The target was the DUF3253 domain-containing protein from an unclassified Salinisphaera, and its sequence reads: MSRLEDADPIIAAIRRLTGSRGPDRTCCPSEVARRVAADDWRSAMSAVRAAAVTLACRGEIDICRGGLTLDPEAPLRGPIRLRRRGC
The binder was an antibody variable fragment, with each chain numbered straight through from its own first residue, and it began as: VH: QVQLVESGGGVVQPGRSLRLSCAASGFTVSEYIMHWVRQAPGKGLEWVAIIWFDESTKYYADSVKGRFTISRDNSKNTLHLQMNSLRAEDTAIYYCARLIISRGLRRLGDPKYVWGQGTTVTVSS VL: QSVLTQPPSVSEAPRQRVTISCSGSSSKTGSLTINWYQQFPGKAPKLLIYYNSNRASGVSDRFSGSKSGTSASLAISGLQSEDEAYYYCAAYDFSLNAMVFGGGTKLTVL

The predicted pose of the binder on its target:
Amino acid sequence: MSRLEDADPIIAAIRRLTGSRGPDRTCCPSEVARRVAADDWRSAMSAVRAAAVTLACRGEIDICRGGLTLDPEAPLRGPIRLRRRGC
Amino acid sequence: QVQLVESGGGVVQPGRSLRLSCAASGFTVSEYIMHWVRQAPGKGLEWVAIIWFDESTKYYADSVKGRFTISRDNSKNTLHLQMNSLRAEDTAIYYCARLIISRGLRRLGDPKYVWGQGTTVTVSS
Amino acid sequence: QSVLTQPPSVSEAPRQRVTISCSGSSSKTGSLTINWYQQFPGKAPKLLIYYNSNRASGVSDRFSGSKSGTSASLAISGLQSEDEAYYYCAAYDFSLNAMVFGGGTKLTVL
């Protein structure tokens, strides 16, 4: 996780996109991947999911599925959405 | 049923090495952040090392940096601690564990933590 | 480096209430989220309280956690002899990439 922060604009992209959407709207990881890797976005998906886990563990975002907030320390199977954590 | 079982402890002389193993059942270690924690006789808990989902993301307590290496073998569903250049102050019970690191603000469901029963390492002449 | 300070021991009579404190040594500890572990002699620790105030599954409602600023507390009401154990507060410090344990508090039920 620390290595991803040092080398990677992915965390910045997640912060920017979830920040612009606010706590009431979500984005998907592929939107982040497309912003950082354009046409090669599929290759960035695992890094985007890893960065999302870091930010969720830090309390900056929530990782969600179908209205439920997921535990970022448990396996994230299936589709997920990212959301700025509200106060 | 989720369980962790440590092994590989023993009595060794200073300067020698030991490799600890932690066998996991009921879950896949590569899907969880895993830790080693130790407890010297009559003392409190001391965190030793963490390994994240990414095998290359690892951190160590200052007291063990450069001497200990945390790793896992996903084919065997095991966590390991390679302990080199052992010192008397490394004498402890060593636990593998799933610990909570997140700053979560709200209950998401019942977290599945687990500690092993520990394996004893004694470093003495 | 983060430090979590706990009293070395506390004691109280049966059926009374005791509070175990966990204090940070710097302004950074105000942002840490505190978890509490219980350890009986000869046994592995087990999770008692997570995210400052949530009880783990199977933990009696006699146990409660709270946090204010850099100070966290574990309260145990209706003390029973089986509550005699060591209690540790713990937090992960993302700035240090390290788990921090308090020194532990031995609870004696008189």
Every structure here was computed, and changes in binding were judged by how a prediction model rated the interface, not at the bench.

In the first trial, the edits were heavy-chain Y59M and I100W with light-chain N97T. Introduced into the binder together, they gave a predicted affinity that was compromised, so the starting design stayed as the reference. Y59 sits in the second heavy-chain loop, I100 in the third, and N97 in the third light-chain loop. The model could not place the binder reliably before or after, so there were no contacts to explain the drop.

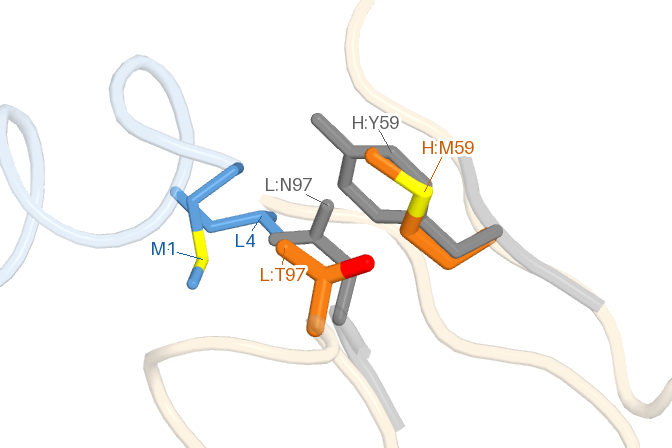
Heavy-chain Y59M and light-chain N97T near the target's M1 and L4, with old side chains in gray, new ones in orange and target residues in blue. Only one of the repeated predictions is pictured each time, with dashes for its possible hydrogen bonds; the text goes by what most predictions agree on, which may be fewer bonds.

The second trial paired heavy-chain Y59W with heavy-chain S102R. Together they seemed to diminish the predicted affinity, and the reference was kept. Y59 is in the second loop and S102 in the third. Again neither version had a trustworthy placement, so whether the larger aromatic ring or the new positive charge did the harm stayed open.

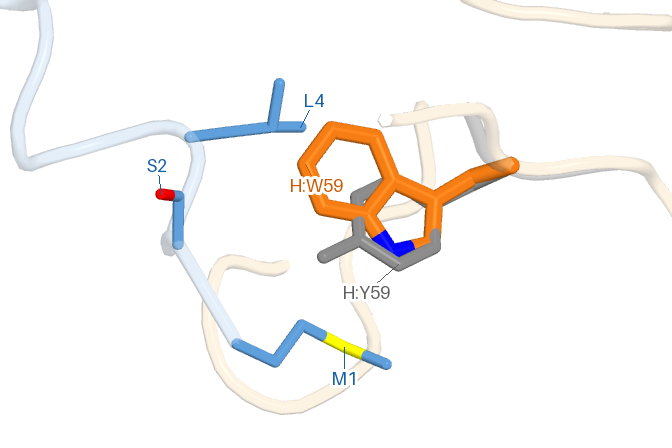
Heavy-chain Y59W, drawn with the target's M1, S2 and L4.

The third trial was a single edit, heavy-chain F53L, in the second loop. The verdict was a prediction of stabilizing for binding, and F53L became part of the reference. F53 had no dependable position on the target, whereas L53 rested against the target's V53. A plausible reason is that leucine offers a flexible, greasy side chain to an equally greasy valine.

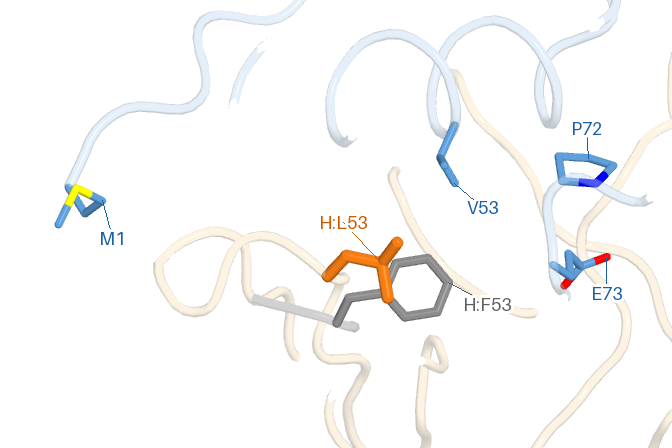
Heavy-chain F53L, with the target's M1, V53, P72 and E73.

The fourth trial brought in heavy-chain D54T and I100N. With both in the binder, the predicted affinity was improved, and both were carried forward. Position 54, next door to L53, only grazed the target's A50, as aspartate and then as threonine. Position 100, in the third loop, only grazed the target's E73, before and after. The contacts therefore did not explain the gain, and the two edits could not be separated.

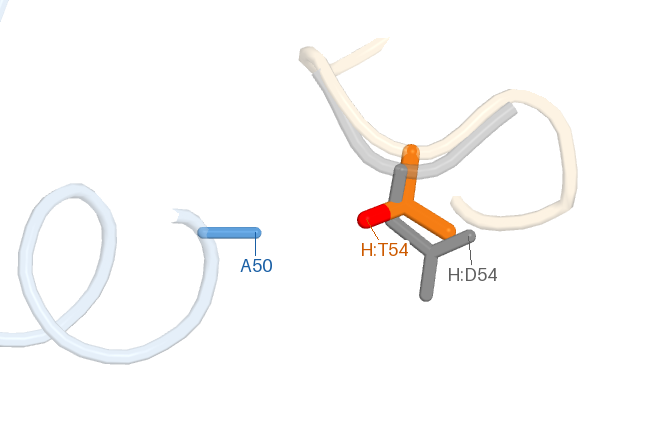
Heavy-chain D54T beside the target's A50.

The fifth trial combined heavy-chain G104R with light-chain N97D and A98E. The trio seemed to leave the predicted affinity about where it was, so none of it was kept. In the third heavy-chain loop, R104 lay against the target's R85, positive beside positive, and the neighboring R103 lost its backbone hydrogen bond to R85. In the light chain, D97 gained a hydrogen bond to the target's S2 and a salt bridge with its R58, while position 98 touched nothing steadily. Perhaps the new attraction and the new repulsion offset each other.

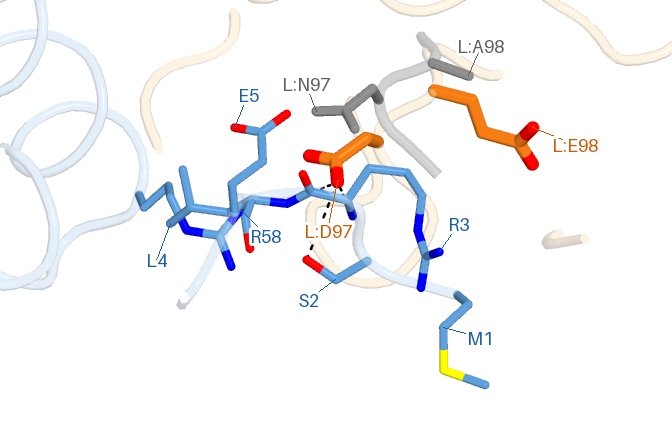
Light-chain N97D and A98E, with the target's M1, S2, R3, L4, E5 and R58.

In the sixth trial the changes were heavy-chain N100Y and S102W, both in the third loop. The verdict was a prediction of strongly destabilizing for binding, and the reference stood. In the reference, S102 held the target's E73 with hydrogen bonds from both its backbone and its side chain, and N100 brushed the same residue. With the edits, the model lost any reliable placement. Two bulky aromatics may simply have been too large where smaller polar side chains had sat.

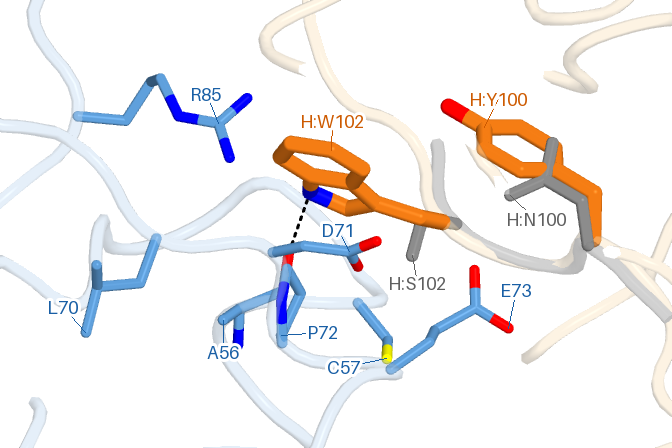
Heavy-chain S102W and N100Y, with the target's A56, C57, L70, D71, P72, E73 and R85.

The seventh trial made heavy-chain L99F and S102G along with light-chain L96D. Introduced together, they gave a predicted affinity that was badly compromised, and the reference did not move. L99 had only skimmed the target's E73, and L96 had no steady contact. S102 was again the residue bonded to E73. Glycine has no side chain with which to keep that side-chain bond, which may be part of the reason, though the other two edits came along with it.

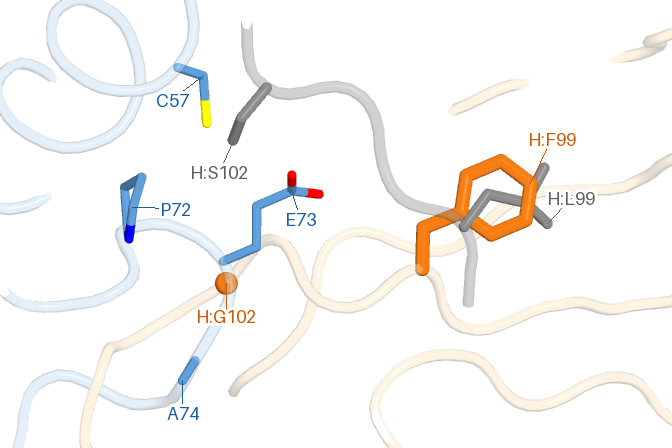
Heavy-chain S102G and L99F, with the target's C57, P72, E73 and A74.

The eighth trial joined heavy-chain L53V to heavy-chain R103Y. The pair seemed to diminish the predicted affinity by a large margin, and it was dropped. V53 no longer reached the target's V53 steadily. Y103 kept its backbone-to-backbone hydrogen bond with the target's C57 and its contact with R58, but the backbone bond to R85 was gone. The shorter valine may have given up useful greasy contact, though the pair leaves the blame shared.

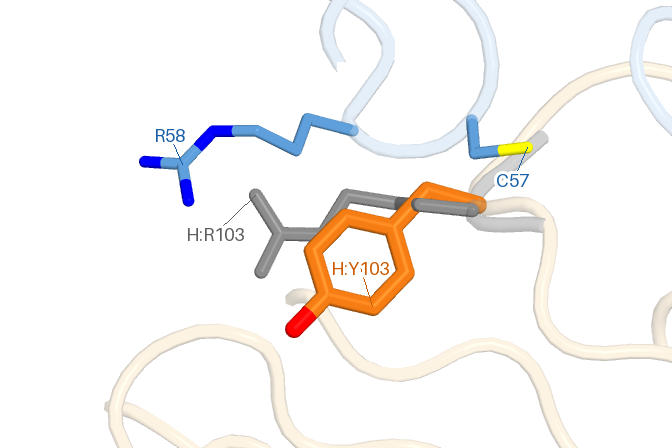
Heavy-chain R103Y, with the target's C57 and R58.

The ninth trial was heavy-chain L53G alone. The verdict was a prediction of strongly destabilizing for binding, so leucine stayed in the reference. L53 had been resting on the target's V53, and with glycine there was no longer a reliable placement at all. Since this was the only edit, the loss belongs to it, most likely because glycine has no side chain to offer V53.

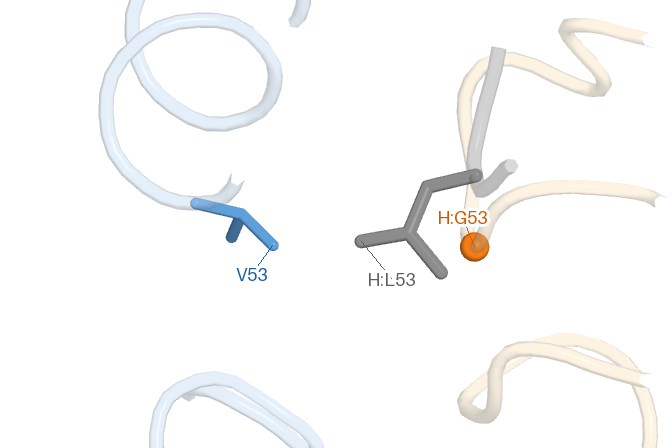
Heavy-chain L53G beside the target's V53.

The tenth trial carried heavy-chain Y32K, T54V and P111R. With all three, the predicted affinity was badly compromised, and the reference was kept. Y32, in the first loop, had lain against the target's P75, and K32 held nothing steadily. V54 settled more firmly on A50, while R111 lost a faint touch on D71. The whole binder shifted, with L53 leaving V53 for A74. Trading an aromatic ring for a charged chain beside a proline may have contributed.

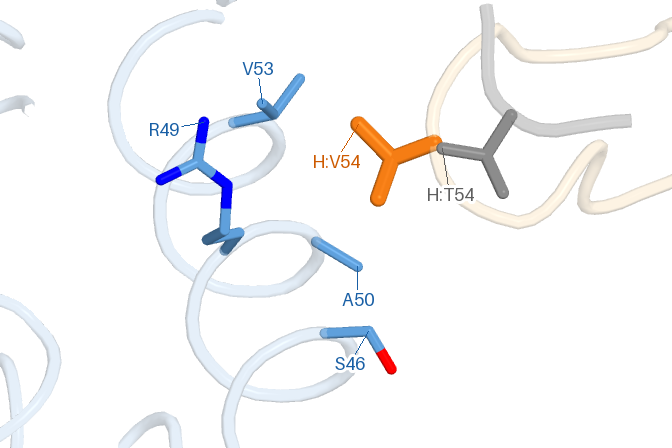
Heavy-chain T54V, with the target's S46, R49, A50 and V53.

The eleventh trial put in heavy-chain L53F, T54D and N100P, so positions 53 and 54 returned to their starting residues. The trio seemed to diminish the predicted affinity greatly, and it was not adopted. F53 still lay on the target's V53 and P100 still brushed E73, but D54 lost its light touch on A50 and the binder shifted. A charged aspartate is a poor partner for a greasy alanine, which may be one factor among three.

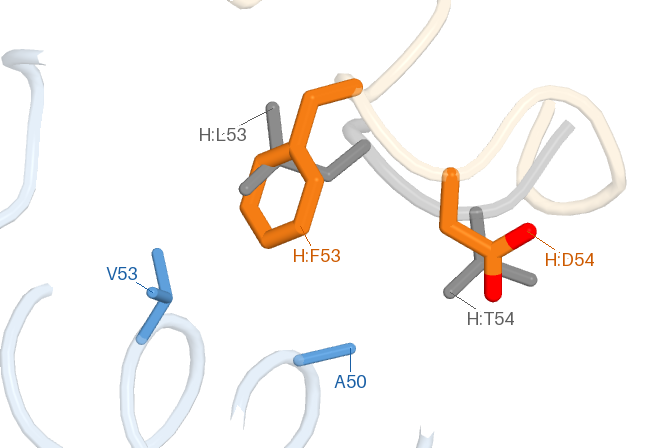
Heavy-chain L53F and T54D, with the target's A50 and V53.

The twelfth trial paired heavy-chain T57N with G104R. The verdict was a prediction of strongly destabilizing for binding, and the reference held. N57, in the second loop, gained only a faint touch on the target's T54. R104 lay on G59 and R85, R103 lost its backbone bond to R85, and the binder shifted. Arginine facing arginine may have hurt, yet G104R had also been present in the neutral fifth trial, so it cannot be blamed alone.

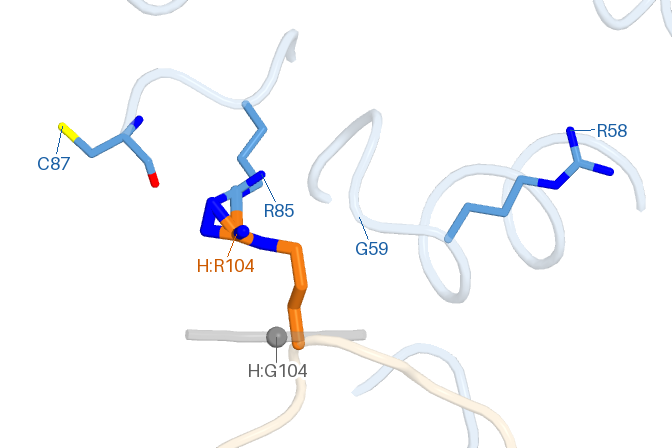
Heavy-chain G104R, with the target's R58, G59, R85 and C87.

The thirteenth trial combined heavy-chain Y32W and R107K with light-chain N97D. Introduced together, they gave a predicted affinity that was improved, and all three joined the reference. Y32 had touched only the target's P75, while W32 spread over E73, A74 and P75. L53 also reached A50 in addition to V53. K107 made no steady contact, and D97 sat near E5, negative beside negative. The broader aromatic surface of tryptophan is the likeliest help, though the trial did not isolate it.

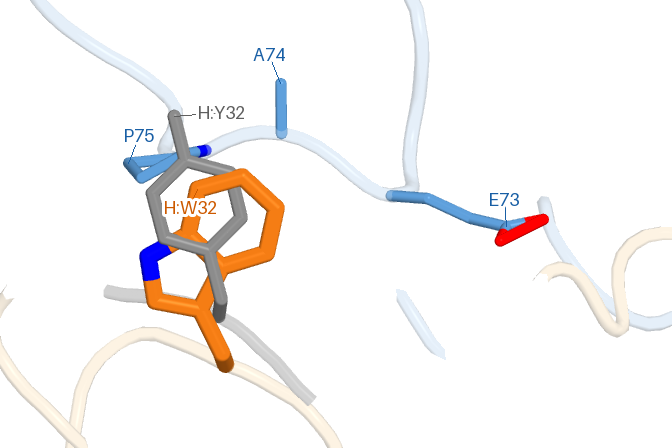
Heavy-chain Y32W, with the target's E73, A74 and P75.

The fourteenth trial was light-chain F94W alone, in the third loop. It seemed to diminish the predicted affinity, and F94 was retained. Both side chains lay against the target's C57 and R58, but the residue's backbone hydrogen bond moved from R58 to R3. Heavy-chain Y59 even gained contacts with S2 and E5. The contacts do not clearly explain the drop; tryptophan's extra bulk may have fitted less well.

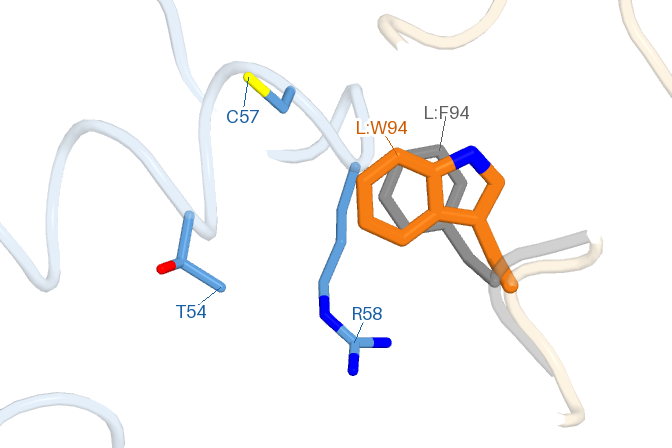
Light-chain F94W, with the target's T54, C57 and R58.

The fifteenth trial changed heavy-chain I33Q, L99I and D110L. The verdict was a prediction of strongly destabilizing for binding, and the reference was unchanged. Q33, in the first loop, lost I33's light touch on the target's V53, while I99 and L110 lost faint touches on E73 and D71. The binder shifted, and W32 came away from E73 and A74. Placing polar glutamine near greasy V53 may have been part of it.

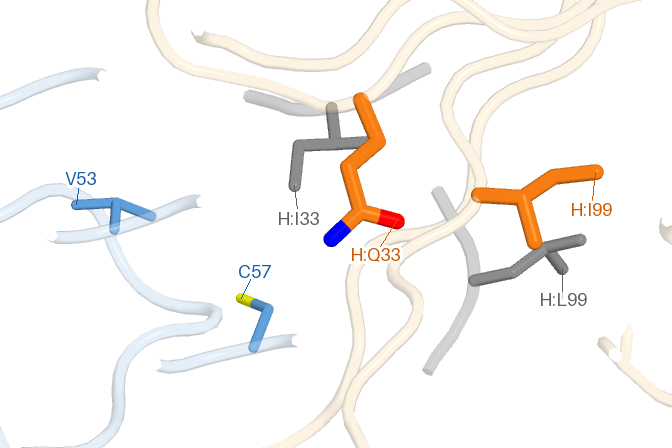
Heavy-chain I33Q and L99I, with the target's V53 and C57.

The sixteenth trial made heavy-chain W52I and T54V, both in the second loop. With the two together, the predicted affinity was badly compromised, and neither was kept. W52 had rested on the target's T54 and C57, and T54 had grazed A50; afterwards no placement was reliable. Isoleucine lacks tryptophan's broad aromatic surface, a likely but unisolated reason.

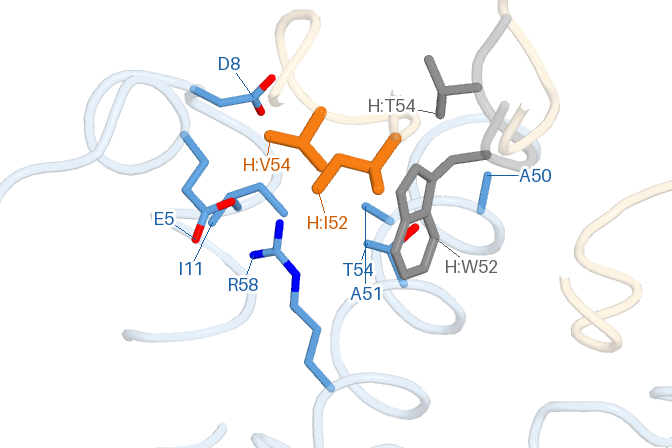
Heavy-chain W52I and T54V, with the target's E5, D8, I11, A50, A51, T54 and R58.

The seventeenth trial brought heavy-chain S102T and R106N with light-chain F94V. They seemed to diminish the predicted affinity greatly, and the reference was left alone. S102 had been bonded to the target's E73, F94 had covered C57 and R58, and R106 had brushed T69. None of this could be placed reliably afterwards. Valine is smaller than phenylalanine and has no ring, which may have mattered, but three edits share the result.

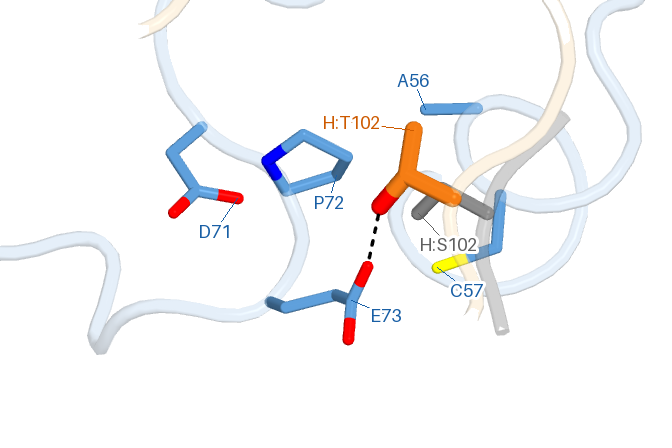
Heavy-chain S102T, with the target's A56, C57, D71, P72 and E73.

The best design overall was therefore the reference set in the thirteenth trial, carrying heavy-chain Y32W, F53L, D54T, I100N and R107K with light-chain N97D: VH: QVQLVESGGGVVQPGRSLRLSCAASGFTVSEWIMHWVRQAPGKGLEWVAIIWLTESTKYYADSVKGRFTISRDNSKNTLHLQMNSLRAEDTAIYYCARLNISRGLRKLGDPKYVWGQGTTVTVSS VL: QSVLTQPPSVSEAPRQRVTISCSGSSSKTGSLTINWYQQFPGKAPKLLIYYNSNRASGVSDRFSGSKSGTSASLAISGLQSEDEAYYYCAAYDFSLDAMVFGGGTKLTVL
It was ranked far above the starting design, with moderate confidence in its predicted interface.

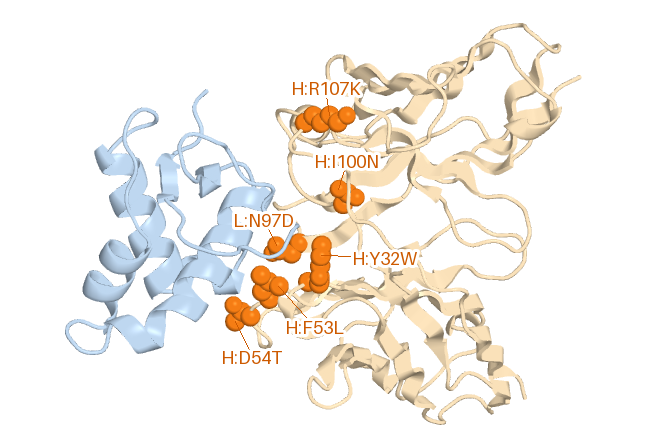
The whole final complex, with the target in pale blue, the binder in pale orange and the side chains that differ from the start as orange spheres.

So what did the predictions favor against this target? At heavy-chain 53 they favored leucine, resting on the target's A50 and V53. Phenylalanine ranked lower in the single swap, and glycine alone was very costly; valine also lost, in company. Beside it, W52 covered T54 and C57, and at position 32 a broad aromatic suited the stretch from E73 to P75, while lysine sat in a losing group.

In the third heavy-chain loop, the advice is to keep S102, small and polar, on the target's E73. Arginine, tryptophan, glycine and threonine all appeared in losing combinations there, though never alone. R103 is worth keeping for its bonds to C57, R58 and R85, and so is L108, which lies on T69 and D71 and was never varied. In the first loop, E31 formed a salt bridge with R77, also untested.

In the light chain, F94 was favored over tryptophan directly, and over valine only in a group. Aspartate at 97 is less settled: it came with one neutral and one improved result, and in the final design it sits near the like-charged E5. Threonine at heavy-chain 54 arrived with a gain, but its contact is faint.

The things to avoid are large aromatics at heavy-chain 100 and 102, loss of the greasy side chain at 53, and, more tentatively, added positive charge near the target's R85.